# Substitutions in a minibinder against Arabidopsis LSM8

The target is the Sm-like protein LSM8 from Arabidopsis thaliana: MAATTGLETLVDQIISVITNDGRNIVGVLKGFDQATNIILDESHERVFSTKEGVQQHVLGLYIIRGDNIGVIGELDEELDASLDFSKLRAHPLKPVVH

The starting design is an 85-residue minibinder: PPPSSYGLPVKPDKETLLAYAESVKDEDPLLFNMIWGLLYARGLISEEELEEMPQYINPPNRVVFSGGRVIEFYKDEDGNKVIRV

Computed backbone of the complex, before any changes:
């Protein structure tokens, strides 16, 4: 109902999305509707593990249903550029439980 | 139930997006409208072609794209499809 109000400011920005099924999708917000369905361009998925560096899988144009969005935020490009994904280790993301 | 997210080819063409829209139209009408709006916003279809989309425009929705482009889908009092670009 009011969920689409903040998205206008994020259009054409690089955003990071954590889905309710525990995926991290990063891309440029190109469109959205009143149900918070979003369209990302130049997107990729980031997969974290304790054994290997962060894996990045190219998705390109990607649509995420509003009911699968757990968290949306603008990517901090300076911080992100400082990370070495080949050395970063973390536990896999867990599904969001409501 | 419809998939919670959808992956498309890196550079989807008109045919791919149309097939995708058809695959979701009964289960996710808002997403159906969004994909048709995307086709128009990216210049892959004309306004005339957008007006030819199937009559499954329910519920009404408003889609915002980059460049300030807003497309509204709704039905008037008589049940006629209206697409406002």
């Amino acid at each position: 109902m009011a969920a689409t109000t903040g998205l206008e400011t994020l259009v054409d920005q690089i955003i990071s999305v954590i889905t309710n099924d525990g995926r991290n999708i990063v891309g440029v917000l190109k469109g959205f509707d009143q149900a918070t369905n979003i369209i990302l361009d130049e997107s990729h998925e980031r997969v974290f593990s304790t054994k290997e560096g962060v894996q990045q899988h190219v998705l390109g144009l990607y649509i995420i249903r509003g009911d699968n969005i757990g968290v949306i935020g603008e990517l901090d490009e300076e911080l992100d550029a400082s990370l070495d994904f080949s050395k970063l280790r973390a536990h896999p993301l867990k599904p969001v439980v409501h | 139930p419809p998939p919670s997210s959808y992956g498309l080819p890196v550079k989807p063409d008109k045919e791919t997006l149309l097939a995708y829209a058809e695959s979701v139209k009964d289960e996710d009408p808002l997403l159906f409208n969004m994909i048709w709006g995307l086709l128009y916003a990216r210049g892959l279809i004309s306004e005339e072609e957008l007006e030819e989309m199937p009559q499954y425009i329910n519920p009404p929705n408003r889609v915002v794209f980059s460049g300030g482009r807003v497309i509204e889908f709704y039905k008037d009092e008589d049940g006629n499809k209206v697409i406002r670009v």

The site consists mostly of strands. Binder strand 1 pairs with the backbone of target I63, near the basic target residues R23 and R65. Strand 2 pairs with target K30 and F32, while helix 2 covers a patch around target F32 and I39. Residues belong to the binder unless labelled as the target's.

All structures and binding effects here are predicted, not measured. Each mutant is made from the working design, the best one so far, and compared with it.

## Mutant 1

Problem: What does S5->V + V64->T + F65->T + G67->N do?

Solution: Predicted binding is much weaker, and the binder cannot be placed reliably. In strand 1, S5 hydrogen-bonds to target R23 and Y62, which a valine side chain cannot do. Threonine also makes position 64 more polar against target F32. Either change could contribute.

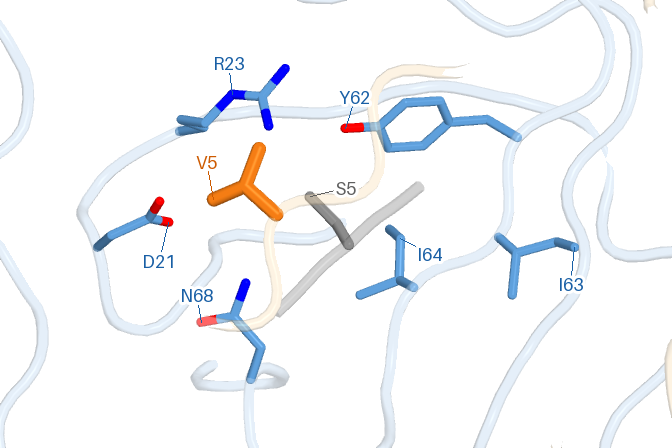
S5->V near target R23 and Y62, with the old side chain gray, the new one orange and target residues blue. The close-ups each come from a single predicted structure, whose polar contacts are dashed; the discussion ignores those that don't recur across predictions.

## Mutant 2

Problem: How does M34->I + V64->T + F65->V + S66->A fare?

Solution: The modelled interface deteriorates sharply, leaving no dependable complex. From helix 2, M34 nestles among target F32, D33, N37, I38 and I39. Shorter, branched isoleucine may fit there poorly, though the strand 2 substitutions could also be responsible.

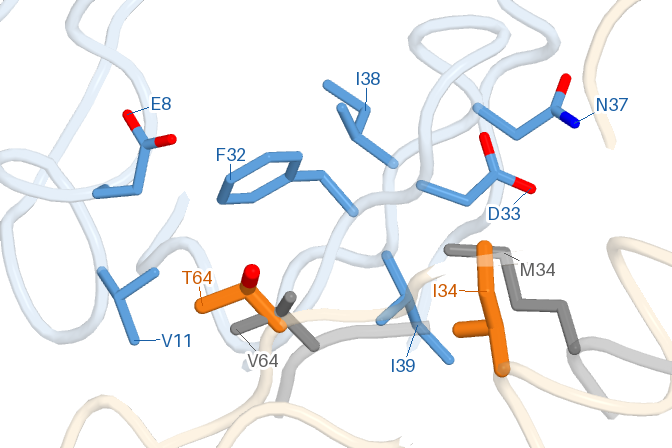
M34->I + V64->T with target F32, N37 and I39.

## Mutant 3

Problem: What follows from P2->S + L38->G?

Solution: The pair is expected to hurt, and the binding geometry becomes uncertain. P2 has no lasting contact, whereas L38 rests against target I39. Glycine removes that side chain and tends to destabilize helices, making it the likelier cause.

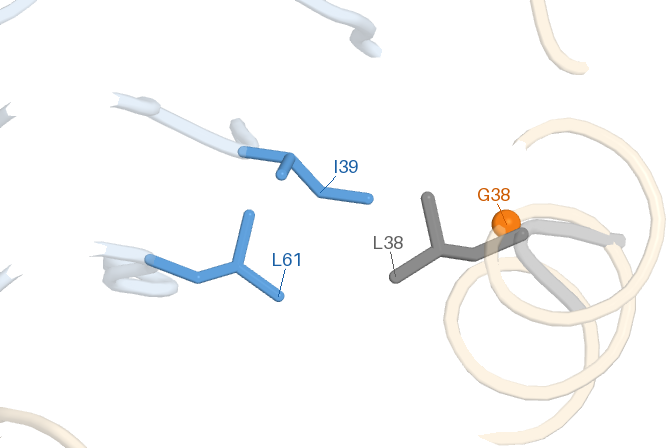
L38->G beside target I39 and L61.

## Mutant 4

Problem: What is the effect of S4->K + P9->F + D28->Q + M34->W?

Solution: Predicted binding is far weaker, with no trustworthy placement. Neutral glutamine cannot keep the salt bridge from D28 to target R65, and tryptophan may be too bulky for the space M34 fills. Lysine may also disturb the hydrogen bond from S4 to target N68.

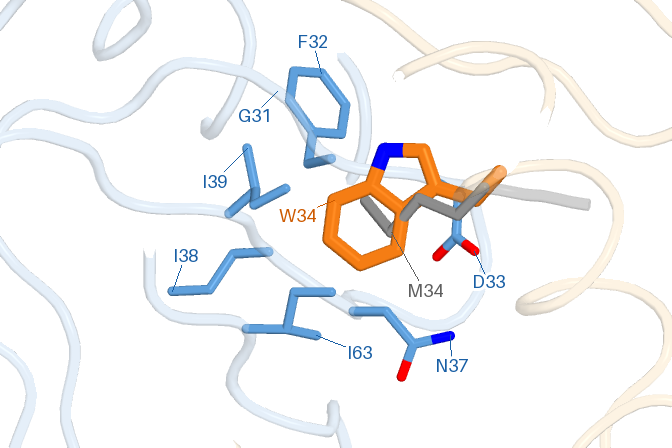
M34->W among target F32, D33, N37 and I39.

## Mutant 5

Problem: How does S5->V + Y6->F + G7->V + S66->A compare?

Solution: It is expected to hurt badly, and no clear binding mode emerges. Y6 and S66 pair with target I63 and K30 through their backbones, which the replacements could in principle preserve. Losing the S5 hydroxyl, or crowding target Y62 with V7, is a plausible cause.

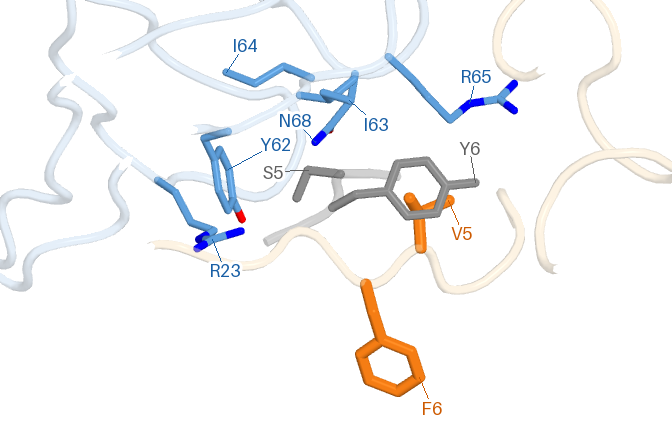
S5->V + Y6->F laid onto the earlier design's pose, near target R23, Y62 and R65.

## Mutant 6

Problem: What happens with P3->K + D28->R + N61->S + S66->R?

Solution: The modelled interface deteriorates greatly and loses definition. Arginine at 28 would face target R65 with a like charge, probably turning attraction into repulsion. R66 adds another positive charge where serine pairs with target K30.

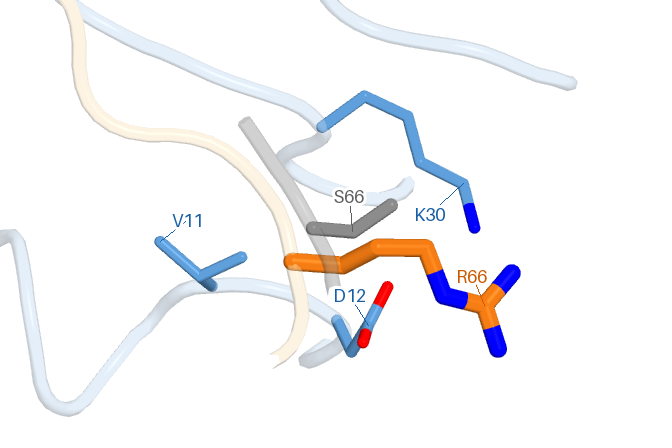
S66->R near target V11, D12 and K30.

## Mutant 7

Problem: What does Y6->V + G7->W + R42->Y + R62->S do?

Solution: Predicted binding weakens greatly, and the new contacts cannot be trusted. Y6 lies against target R65, and G7 sits close to target Y62. Shrinking one while enlarging the other may disrupt strand 1, although neither is tested alone.

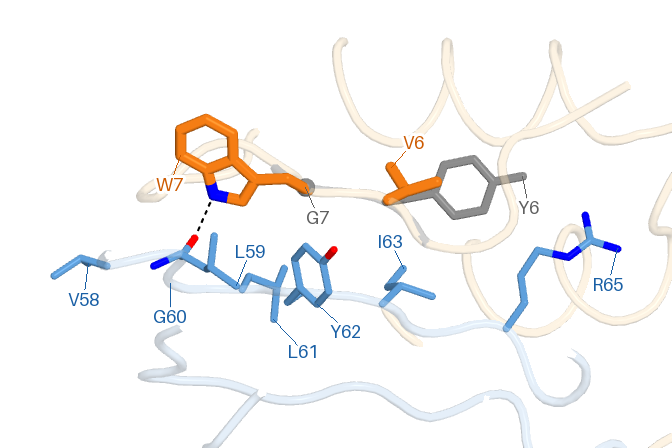
Y6->V + G7->W with target L61, Y62, I63 and R65.

## Mutant 8

Problem: How does S4->G + Y6->F + R62->E + G67->S fare?

Solution: The combination is expected to hurt, leaving the binder's position in doubt. S4 hydrogen-bonds to target R65 and N68, and glycine may loosen that loop. Glutamate also reverses the charge at 62, next to target Q34.

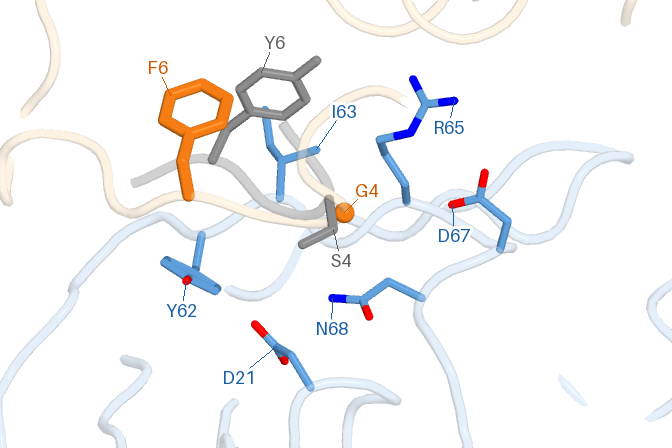
S4->G + Y6->F near target I63, R65 and N68.

## Mutant 9

Problem: What follows from R42->M + N61->S?

Solution: Predicted binding is much stronger, and this becomes the working design. In helix 2, R42 only grazes target D41 and L61, and M42 makes no persistent contact. In strand 2, S61 brushes target Q34 much as N61 does.

The larger shifts are in strand 1, where Y6 leaves target R65 for target D21, R23 and N68, and S5 loses its hydrogen bonds to target R23 and Y62. Contacts at the substituted positions do not explain the gain, and neither substitution can take sole credit.

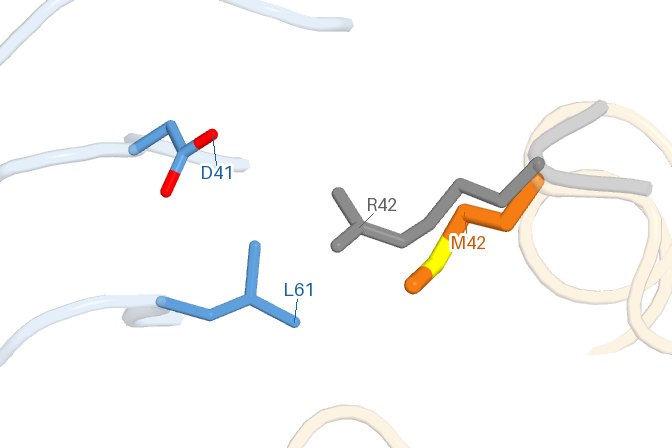
R42->M with target D41 and L61.

## Mutant 10

Problem: What is the effect of Y6->R + G7->W + L8->M + M34->Y?

Solution: This set is expected to hurt severely, and it yields no convincing complex. Y6 now lies against target R23, which could repel an arginine. A rigid tyrosine ring may also fit poorly where flexible M34 meets target F32 and I39.

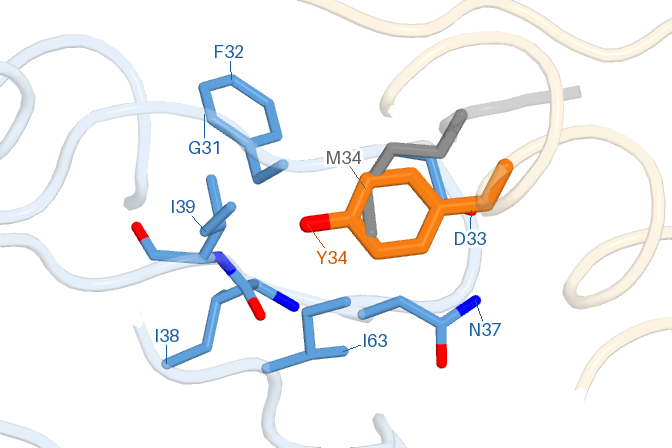
M34->Y among target F32, N37 and I39.

## Mutant 11

Problem: How does L8->Y + L31->Q + F65->W + S66->H compare?

Solution: Predicted binding is far weaker, with no reliable geometry. Glutamine makes position 31 polar where leucine meets target N37 and R65. In strand 2, F65 leans on target I39 and S66 hydrogen-bonds to target D12, so larger side chains may crowd this edge.

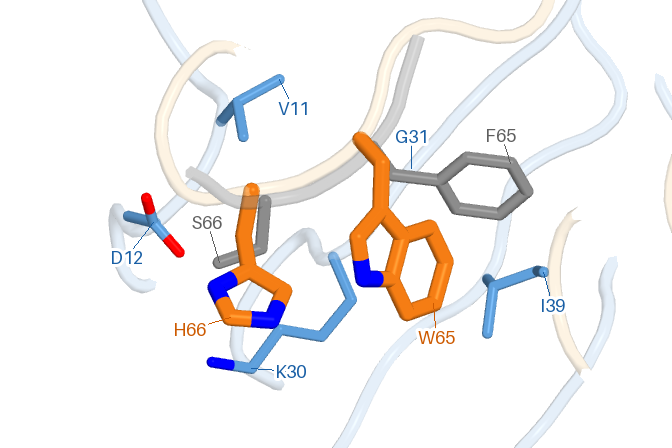
F65->W + S66->H near target D12, K30 and I39.

## Mutant 12

Problem: What happens with S4->D + Q55->E?

Solution: Predicted binding is essentially unchanged, so neither substitution is kept. S4 only skims target R65, whereas D4 forms a salt bridge with target R23. Position 55 stays off the interface. G67 gains a backbone hydrogen bond to target D12, but F65 loses its packing against target I39, so gains and losses may cancel.

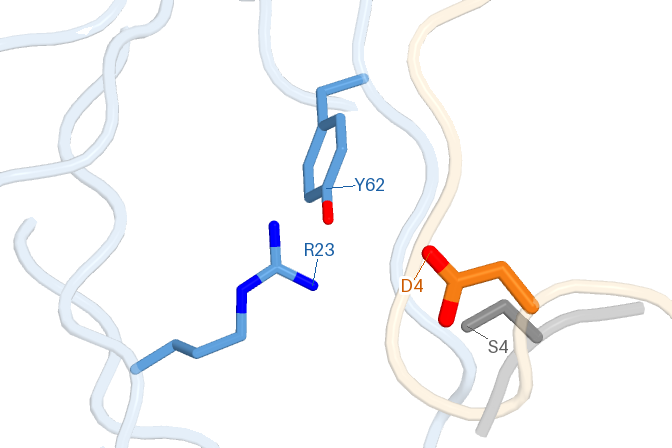
S4->D with target R23 and Y62.

## Mutant 13

Problem: What does Y6->S + F65->A do?

Solution: The modelled interface deteriorates sharply. S6 keeps none of the tyrosine's contacts with target D21, R23, Y62 and N68, and A65 no longer reaches target I39. New packing elsewhere, including L17 on target L61 and I35 on target I63, apparently cannot make up for the lost rings.

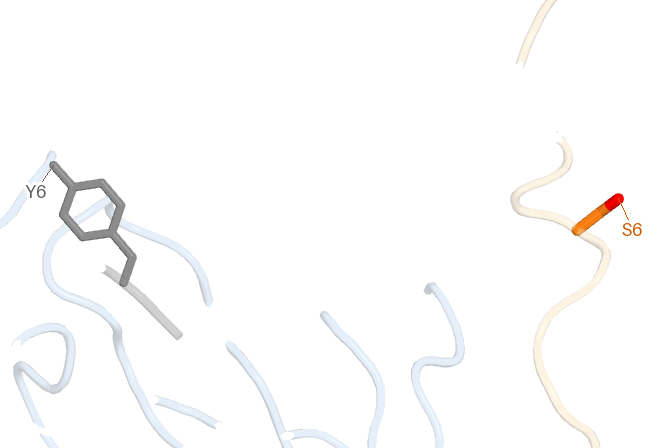
Y6->S with the old binder laid onto the new pose and no target residue close enough to draw.

## Mutant 14

Problem: How does S5->D + Y20->L + S46->D + P54->E fare?

Solution: The modelled interface improves, and all four substitutions enter the working design. S5 only brushes target N68, but D5 forms a salt bridge with target R23, hydrogen-bonds to target Y62 and lies against target Y62 and I64. Nearby, S4 regains backbone pairing with target R65 and P2 settles against that arginine, while Y6 leaves target D21, R23 and N68.

In helix 1, L20 touches target I63 less than Y20 does, and positions 46 and 54 stay off the interface. Charge pairing by D5 is therefore the likeliest explanation, though it is not isolated.

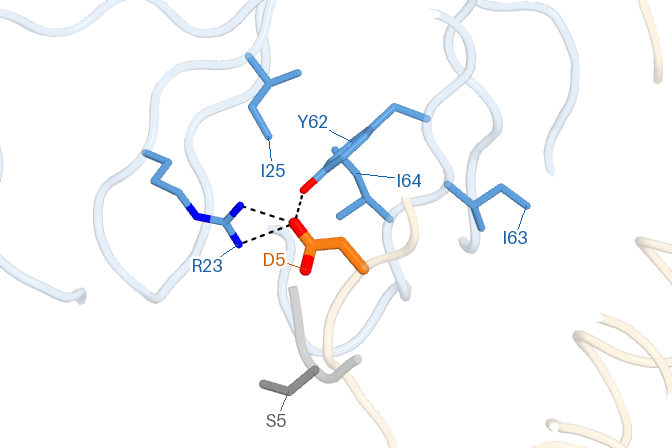
S5->D near target R23, Y62 and I64, with the old binder laid onto the new pose.

## Mutant 15

Problem: What follows from Y56->F + S61->T?

Solution: Predicted binding is weaker. Position 56 in helix 3 makes no lasting contact either way, and T61 grazes target Q34 as serine does. Packing is lost between P2 and target R65 and between S66 and target K30, but the local contacts do not show why.

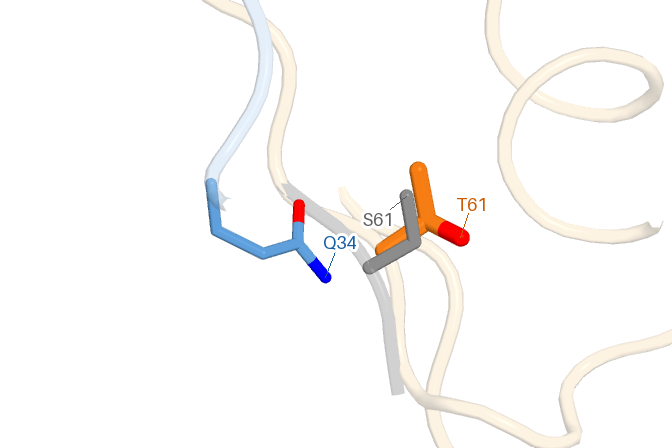
S61->T beside target Q34.

## Mutant 16

Problem: What is the effect of P1->R + S4->D + L38->A + S61->T?

Solution: It is expected to hurt greatly. D4 loses serine's contacts with target R65 and N68, and A38 falls short of target I39. R1 finds no stable partner, and T61 remains peripheral. Since D4 is tolerated in mutant 12, the cost may come from trimming L38 or from placing D4 beside the now acidic position 5.

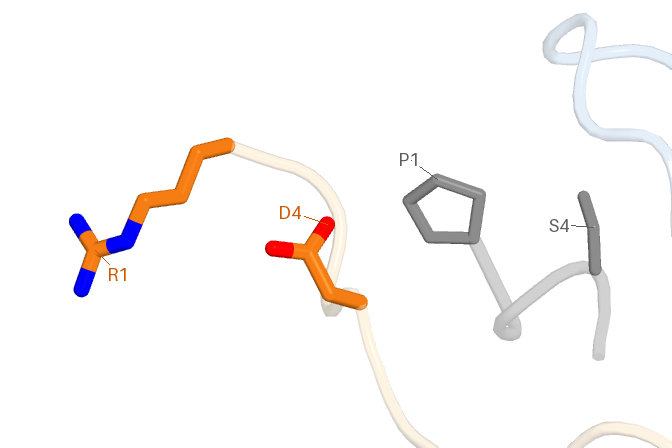
P1->R + S4->D with the old binder laid onto the new pose and no target residue near enough to draw.

## The final design and what the target wants

The best design is mutant 14, with far stronger predicted binding than the start. It carries S5->D + Y20->L + R42->M + S46->D + P54->E + N61->S.

Its sequence is: PPPSDYGLPVKPDKETLLALAESVKDEDPLLFNMIWGLLYAMGLIDEEELEEMEQYINPPSRVVFSGGRVIEFYKDEDGNKVIRV

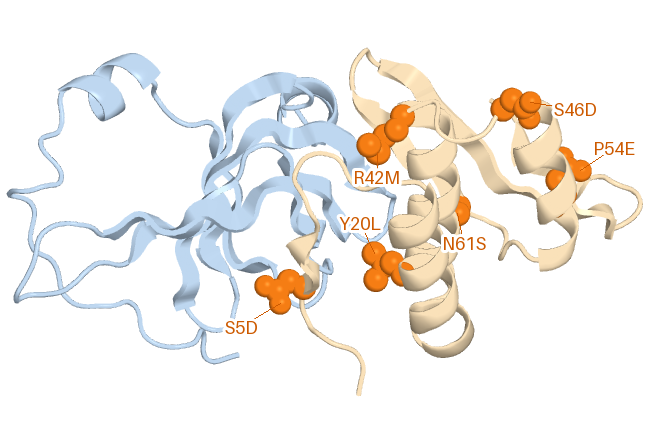
The final complex, with the target pale blue, the binder pale orange and side chains that differ from the start as orange spheres.

The predictions favor backbone pairing along both edges of the site: S4, Y6 and L8 with target R65, I63 and L61, and V64 and S66 with target F32 and K30. Between them, they favor nonpolar helix side chains, with L31 on target I63, flexible M34 against target F32 and I39, and L38 on target I39. Complementary charges surround this core, as D5 meets target R23, D28 meets target R65 and R62 meets target E8.

The predictions also favor aromatic rings at 6 and 65, a small polar residue at 66, and M42 together with S61, although that pair has little direct contact. They argue against removing the acid at 28, branching or rings at 34, a shortened side chain at 38, and bulk at 7 or 66. Because every mutant combines substitutions, each of these preferences remains an inference.